Researcher: The target is non-specific lipid-transfer protein 2 from Arabidopsis thaliana: LMSCGTVNGNLAGCIAYLTRGAPLTQGCCNGVTNLKNMASTTPDRQQACRCLQSAAKAVGPGLNTARAAGLPSACKVNIPYKISASTNCNTVR

The starting antibody Fv, numbered sequentially along each chain, is: VH: QVQLVQSGAEVKKPGASVKVSCKASGYTDILGTIHWVRQAPGQGLEWIGYIFLYFDIAYYNQKFKNRVTMTRDTSTSTAYMELSRLRSEDTAVYYCARLKVIIETGSVVLDIWGQGTTLTVSS VL: DIQMTQSPSSLSASVGDRVTITCKASQSLLKNGNNQLNWYQQKPGKAPKLLIYAASSLASGVPSRFSGSGSGTDFTLTISPVQAEDFATYYCQQDKKAPYTFGAGTKLELK

Backbone model:
Amino acid sequence: LMSCGTVNGNLAGCIAYLTRGAPLTQGCCNGVTNLKNMASTTPDRQQACRCLQSAAKAVGPGLNTARAAGLPSACKVNIPYKISASTNCNTVR
Amino acid sequence: QVQLVQSGAEVKKPGASVKVSCKASGYTDILGTIHWVRQAPGQGLEWIGYIFLYFDIAYYNQKFKNRVTMTRDTSTSTAYMELSRLRSEDTAVYYCARLKVIIETGSVVLDIWGQGTTLTVSS
Amino acid sequence: DIQMTQSPSSLSASVGDRVTITCKASQSLLKNGNNQLNWYQQKPGKAPKLLIYAASSLASGVPSRFSGSGSGTDFTLTISPVQAEDFATYYCQQDKKAPYTFGAGTKLELK
Repeated sequence: LMSCGTVNGNLAGCIAYLTRGAPLTQGCCNGVTNLKNMASTTPDRQQACRCLQSAAKAVGPGLNTARAAGLPSACKVNIPYKISASTNCNTVR
Repeated sequence: QVQLVQSGAEVKKPGASVKVSCKASGYTDILGTIHWVRQAPGQGLEWIGYIFLYFDIAYYNQKFKNRVTMTRDTSTSTAYMELSRLRSEDTAVYYCARLKVIIETGSVVLDIWGQGTTLTVSS
Repeated sequence: DIQMTQSPSSLSASVGDRVTITCKASQSLLKNGNNQLNWYQQKPGKAPKLLIYAASSLASGVPSRFSGSGSGTDFTLTISPVQAEDFATYYCQQDKKAPYTFGAGTKLELK
């Protein structure tokens, strides 16, 4: 299974966009694409979901939740679930 | 084996500023944060806010946001908290701590703490 | 802000006793089926140490004589049997929403 360290590494380029309104960068979107490509099985997608929720909770009140939920669409990456602290990761297929 | 080591005790006069350091070793998570909590003598714990260790991005408890500034130096893995316009009620021990999220429960805990830095504000 | 009320503010016990400490939140701490309530121990001159998370789960290395219970707004920390090293101050903390607020603490003293 994919580690949350790897997930966080791919999100690093996105943190300014997600927390303080900086513009979306290609580096951020490259990370989102990498995460999609690495999550090739249902267990991997569930683990990525759990890691993303953990990151969202760690950032907590500093997180722009609308930007977080919309990040796949903004990067034109098709992810089969919403990135949010409330997603039930066990339902991710 | 994350360790957090803080700067030494400070004595300040009202109106001055103080800057406390927290050196993190072994803390390699790129999204890692350092949280600051204070404790006045004989009182409980009060959360001040956090800063990312690898990004110049901080979030402050609204109670403090006009007087506190958090910064960091990535090359030394050190976080800083500066409190300005000091008053006698700012006398407290100031702790830095690592936040950990426990995935199975969604719990947000402070699992590793610095040793504390005592600040005394007196005229 | 979520207010956390602990009781009692202090209590005395002997080694071997069973003690309980209560913590009440101003609103439910339940989120996604989990209670967002943690307990910390603090000895004089030392930083707090995590004991329990999610109301009832023991942190790594914490002896089984510590246990937590409760749900929603009402929570209890139990120490049974009390050992000499357990004389300290205990804090509950909610982690449901920032600011992450603590109770005022309960000091456990040797009788």

Modeller: Every structure and binding outcome here comes from computation rather than measurement.

Researcher: VH I103 rests against target R50, while VH G106 and V108 contact target K57. Were the binder to carry VH I103M+G106L+V108R, how would it fare against the starting design, our first template?

Modeller: Probably worse, by prediction, so the template stays. VH M103 adds target C4, L106 lies against target Q53 and K57, and R108 hydrogen-bonds to that lysine's backbone. However, the arginine brings positive charge near target K57, where VL K31 already sits, and repulsion may outweigh the added packing.

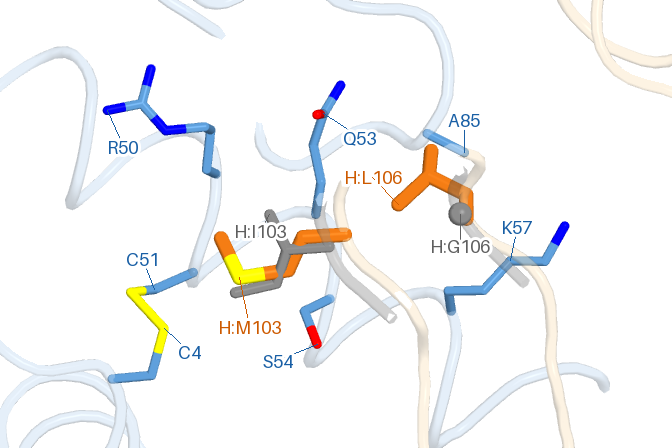
VH I103M+G106L near target C4, R50, Q53 and K57, with old side chains gray, new ones orange and target residues blue. These views use one predicted model apiece and draw its polar contacts as dashes; some don't hold up in repeat predictions, and the text doesn't count them.

Researcher: VH D29 hydrogen-bonds to target N8 and VH Y50 to the backbone of target V59, while VH Y59 covers target P61 and G62. Should VH D29T+Y50Q+Y59M bind worse than the template, or not?

Modeller: Yes, far worse in the prediction. No reliable binding pose emerges. Removing aromatic rings and changing hydrogen-bonding groups together may leave too little to position the binder.

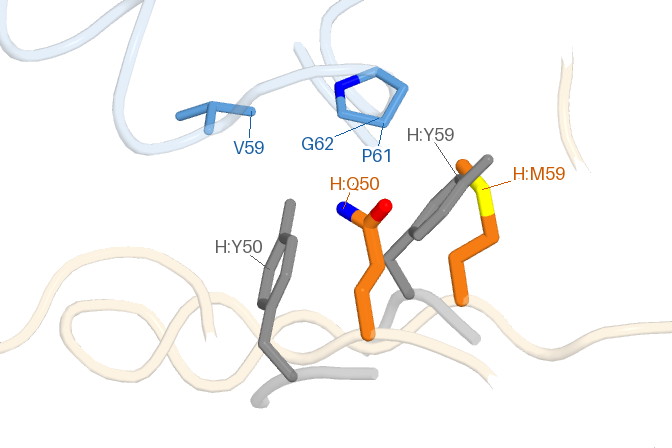
VH Y50Q+Y59M beside target V59, P61 and G62.

Researcher: VH D29T+I30T+V108E changes the hydrogen-bond partner of target N8, the isoleucine against target N8 and A12, and the valine against target K57. In your opinion, does it bind more poorly or more strongly?

Modeller: Much more poorly, as modelled. Glutamate could in principle pair with target K57, but the placement is too uncertain to tell. Lost CDR-H1 packing may contribute.

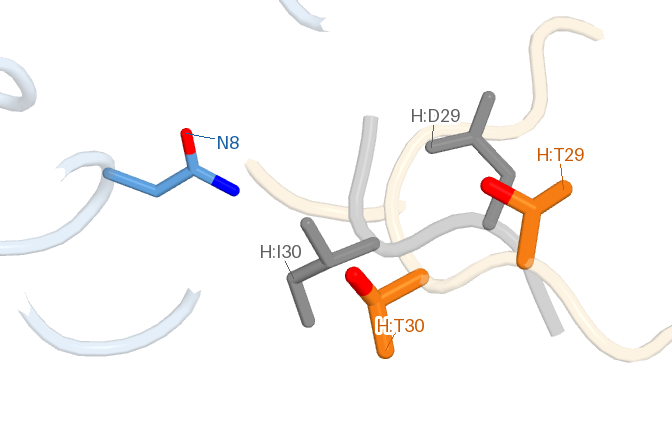
VH D29T+I30T near target N8, with the old binder laid onto the new pose.

Researcher: VH F55 lies on target A12 and I15, VH Y59 on target P61 and G62, and the VH G106 backbone bonds to target K57. Should I prioritize VH F55S+Y59V+G106E?

Modeller: No, predicted binding falls steeply, and the complex has no dependable arrangement. Serine and valine are plausibly too small to cover the nonpolar surfaces beneath those rings.

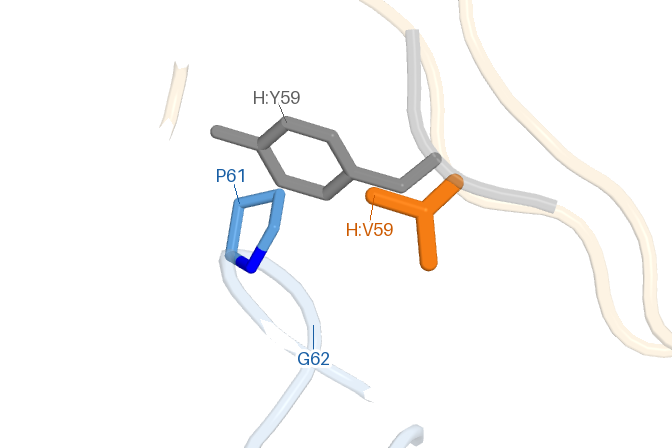
VH Y59V beside target P61 and G62.

Researcher: VH L31 touches target N8 and I15. How does VH L31A+Y59I+I103F look, given that it also alters the contacts with target P61, G62 and R50?

Modeller: Poor: computed binding deteriorates greatly, leaving no trustworthy contacts to examine. Each variant replacing VH Y59 has fared badly, which suggests its ring matters, although other substitutions always accompany it.

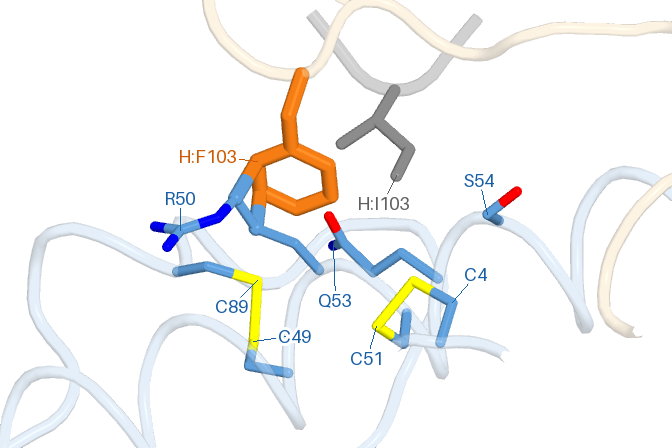
VH I103F near target C4, R50, Q53 and S54.

Researcher: VH I103 meets target R50, VH V108 meets target K57, and VL K31 holds a like charge near that lysine. Does VH I103M+V108R + VL K31E outperform the template?

Modeller: Yes, it is predicted to, and it becomes the template. VL E31 forms a salt bridge with target K57, VH R108 bonds to that lysine's backbone, and VH M103 stays on target R50. VH G106 loses its hydrogen bond, while VL N32 gains one to the backbone of target A85. Both VH substitutions were in the first variant too, so turning repulsion into attraction is the likeliest explanation, though that variant also differed at VH 106.

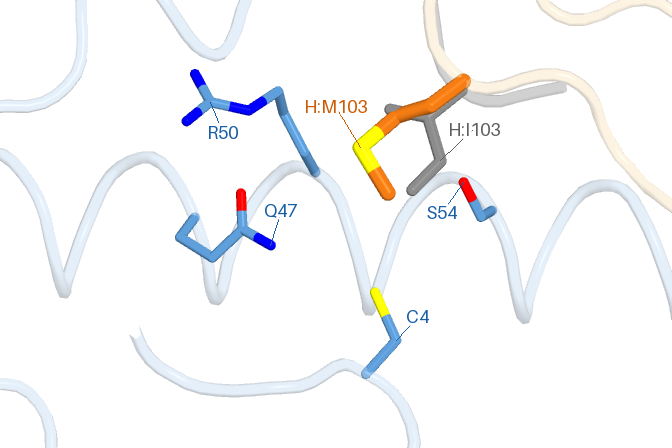
VH I103M near target C4, Q47, R50 and S54.

Researcher: VH L99 sits on target A58, VH R108 holds target K57, and VL Y100 grazes target G60 and P61. How would VH L99A+R108V + VL Y100W fare against the new template?

Modeller: It is expected to fare far worse. VH A99 has no stable contact, VH V108 touches target K57 without the backbone bond, and VL W100 only skims target P61. Uncovering target A58 while giving up that bond probably loosens the interface.

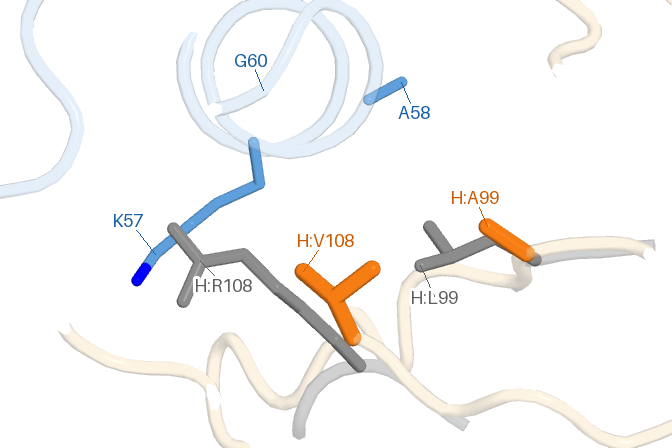
VH L99A+R108V beside target K57, A58 and G60.

Researcher: VH I30 contacts target N8 and A12, VH L99 target A58, and VL N32 the backbone of target A85. In deciding what to keep, should I expect weaker or stronger binding from VH I30N+L99N + VL N32F?

Modeller: Far weaker, according to the prediction, which cannot place the binder convincingly. Polar asparagines likely suit those alanine surfaces poorly, and a phenylalanine side chain cannot supply the hydrogen bond.

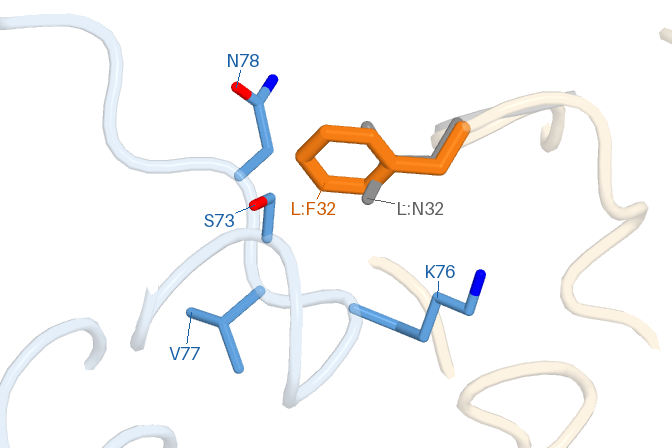
VL N32F near target S73, K76, V77 and N78, with the old binder laid onto the new pose.

Researcher: VH Y54 has no persistent contact, the VH D56 backbone bonds to target R20, and VH G106 now only brushes target K57. What is your opinion of VH Y54K+D56P+G106L against the template?

Modeller: It is predicted to bind more strongly and becomes the template. VH K54 makes no lasting contact and P56 gives up the bond to target R20. VH L106, however, spreads over target Q53, K57 and A85, and its backbone bonds to that lysine. Leucine may fill space that glycine leaves empty. It was also in the first variant, so any benefit may depend on its surroundings, now including VL E31.

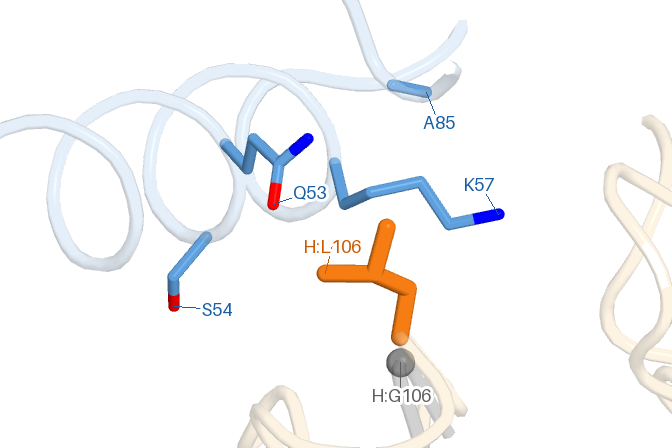
VH G106L beside target Q53, S54, K57 and A85.

Researcher: VH I57 leans on target R20, VH R108 bonds to the backbone of target K57, and VL A98 meets target P61. Should I prioritize VH I57E+R108K + VL A98L?

Modeller: No, modelled binding drops sharply, with no credible pose. Despite nearby target R20, glutamate may be ill suited beside nonpolar target I15 and A16, and leucine could crowd target P61.

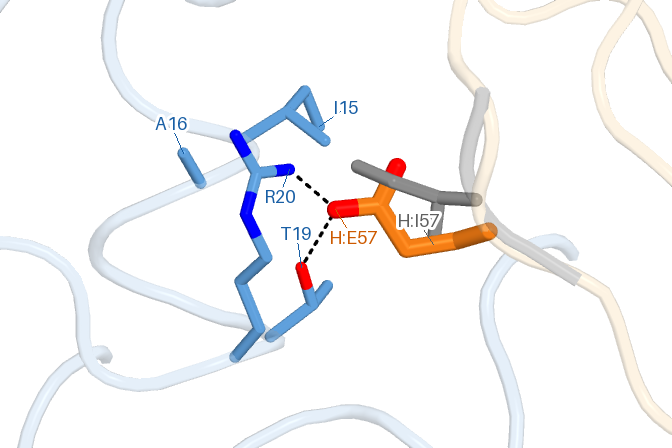
VH I57E near target I15, A16, T19 and R20.

Researcher: How does VH K100L + VL K96Y+A98G look? Neither lysine has a steady target partner, and VL A98 rests on target P61.

Modeller: Mildly promising: predicted binding improves slightly, making this the template. VH L100 and VL Y96 form no stable contacts, and VL G98 only grazes target P61. Elsewhere, VH I57 gains target I15 and A16, and VH Y59 gains target G62. The substituted residues' own contacts do not explain the improvement; the loops may settle differently.

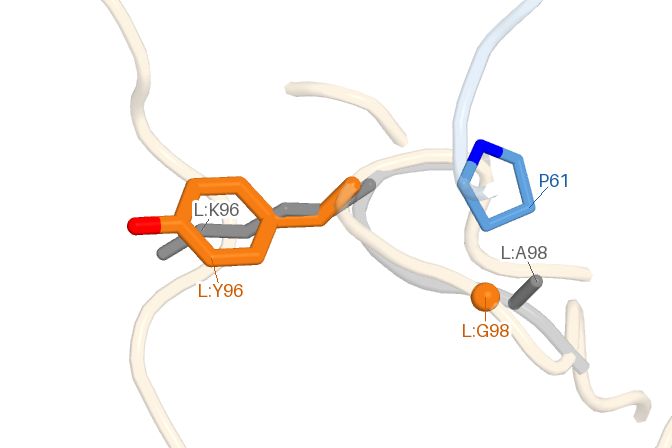
VL K96Y+A98G with target P61.

Researcher: VH L31 lies against target N8 and I15, VH V101 against target S54, K57 and A58, and VL Q36 just reaches target K57. Does VH L31S+V101I + VL Q36S outperform the template?

Modeller: No, it is predicted to underperform by a wide margin. VH I101 keeps the same partners and VL S36 loses touch. VH S31 hydrogen-bonds to target N8 but leaves target I15, while VH D29 and I30 lose their contacts. A new polar bond apparently cannot replace the wider hold of CDR-H1.

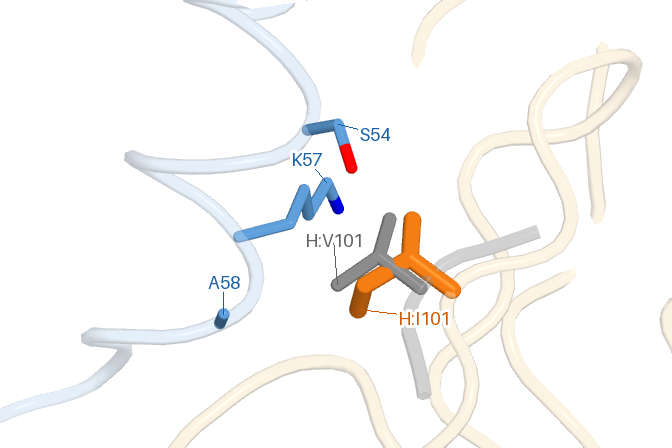
VH V101I against target S54, K57 and A58.

Researcher: Suppose the binder carries VH L31Q+I57Y+V101E. The old residues cover, respectively, target N8 and I15; target I15, A16 and R20; and target S54, K57 and A58. How does it fare?

Modeller: Far worse in the computation, with its position on the target unresolved. Burying glutamine and glutamate where aliphatic side chains fit is probably costly, because both must shed water.

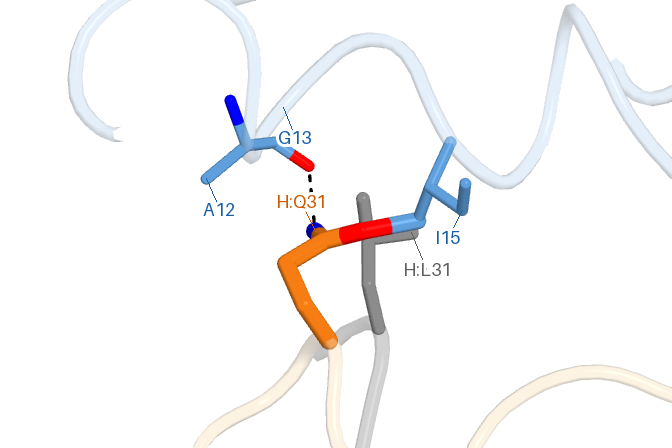
VH L31Q near target A12, G13 and I15, with the old binder laid onto the new pose.

Researcher: VH Y50 bonds to and rests on target V59, VH M103 touches target C4 and R50, and VH L106 target Q53 and K57. Should VH Y50H+M103E+L106Y bind worse than the template, or not?

Modeller: No, predicted binding is about the same, and the template stays. VH H50 keeps the backbone bond, E103 forms a salt bridge with target R50, and Y106 covers target Q53, S54 and K57. Losses elsewhere, including VH D29 with target N8 and VH L99 with target A58, may cancel the gains.

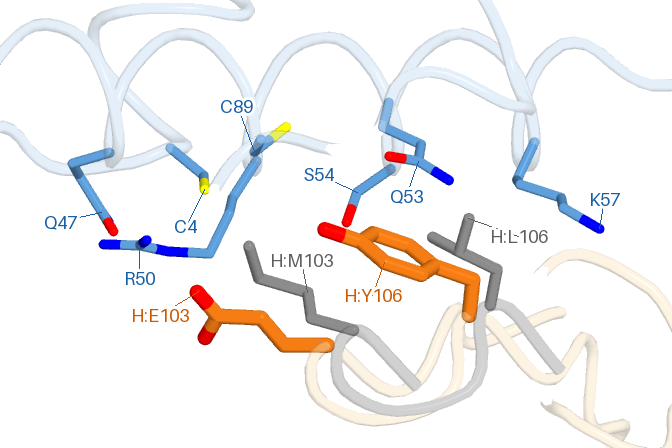
VH M103E+L106Y near target R50, Q53, S54 and K57.

Researcher: VH I30 sits on target N8 and A12, VH I57 on target I15, A16 and R20, and VL Q36 brushes target K57. Would you say VH I30S+I57N + VL Q36E binds more poorly or more strongly?

Modeller: More poorly, by prediction. VL E36 gains a salt bridge to target K57 and VH N57 a hydrogen bond to target T19. Yet VH S30 loses target A12, and VH N57 loses target A16 and R20. The isoleucines' packing seems worth more than these polar additions.

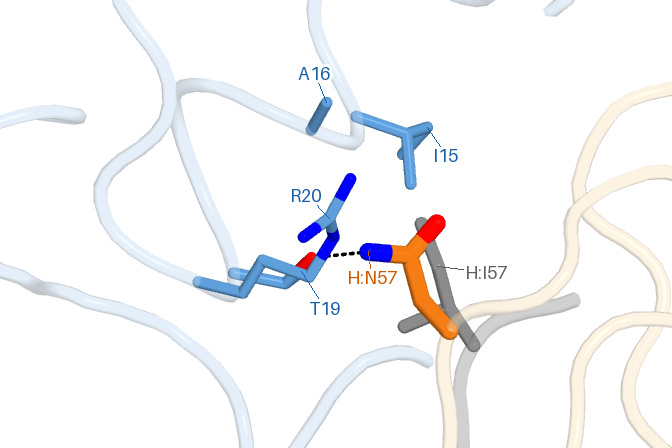
VH I57N beside target I15, A16, T19 and R20.

Researcher: VH M103 meets target C4 and R50, VH L106 meets target Q53 and K57, and VL Q36 skims that lysine. Should I prioritize VH M103I+L106G + VL Q36Y?

Modeller: No, expected binding falls slightly. VL Y36 hydrogen-bonds to target K57, but the VL E31 salt bridge disappears. VH I103 loses target C4, and VH G106 hardly reaches the target. The new bond may partly offset those losses.

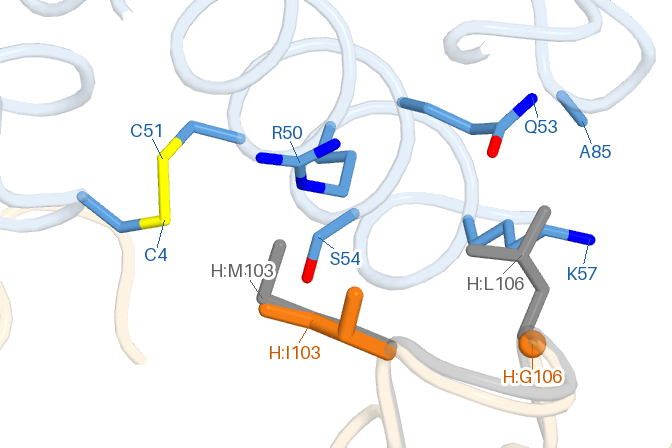
VH M103I+L106G near target C4, R50, Q53 and K57.

Researcher: VH I57 covers target I15, A16 and R20, and VL E31 pairs with target K57, which VL Q36 lightly touches. Does VH I57H + VL E31K+Q36Y outperform the template?

Modeller: No, it underperforms in the prediction. VH H57 lies on target T19 and R20, leaving I15 and A16. VL K31 has no stable partner, and VL Y36 only grazes target K57. Losing both nonpolar packing and the salt bridge is a plausible cause.

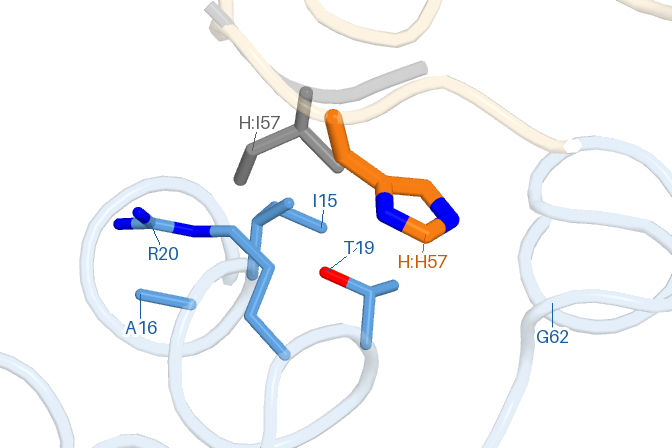
VH I57H near target I15, A16, T19 and R20.

Researcher: Which design is best overall?

Modeller: The template carrying VH Y54K+D56P+K100L+I103M+G106L+V108R and VL K31E+K96Y+A98G. It has a confidently modelled interface and is predicted to bind far better than the start: VH: QVQLVQSGAEVKKPGASVKVSCKASGYTDILGTIHWVRQAPGQGLEWIGYIFLKFPIAYYNQKFKNRVTMTRDTSTSTAYMELSRLRSEDTAVYYCARLLVIMETLSRVLDIWGQGTTLTVSS VL: DIQMTQSPSSLSASVGDRVTITCKASQSLLENGNNQLNWYQQKPGKAPKLLIYAASSLASGVPSRFSGSGSGTDFTLTISPVQAEDFATYYCQQDYKGPYTFGAGTKLELK

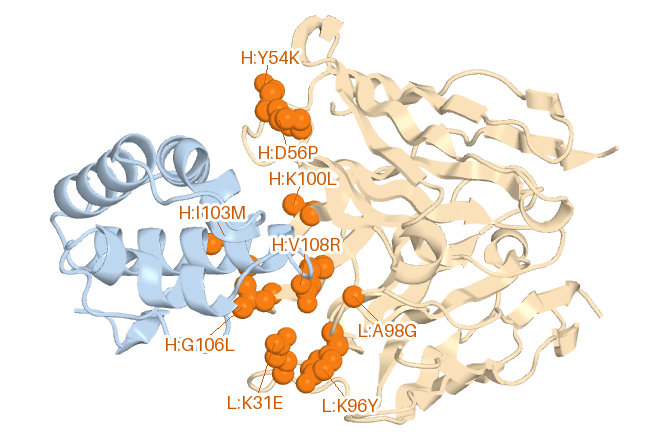
The whole final complex, with the target pale blue, the binder pale orange and side chains that differ from the start as orange spheres.

Researcher: What does this target want from a binder?

Modeller: The predictions favor nonpolar coverage of its helices: aliphatic VH I30, L31 and I57 with aromatic F52 and F55 around target A12, I15 and A16, and VH L99 and V101 over target A58. They favor a ring at VH 59 against target P61, with hydrogen bonds from VH D29, VH Y50 and VL N32 to target N8, V59 and A85, respectively.

Around target K57, they favor an acid at VL 31, a backbone bond from VH R108 and a bulky residue at VH 106. VH 103 appears more tolerant, meeting target R50 with either methionine or glutamate.

Because the substitutions come in groups, these individual preferences are inferences. Still, the predictions argue against crowding target K57 with unbalanced positive charge, and against making the central nonpolar contacts smaller or polar, even for a new hydrogen bond.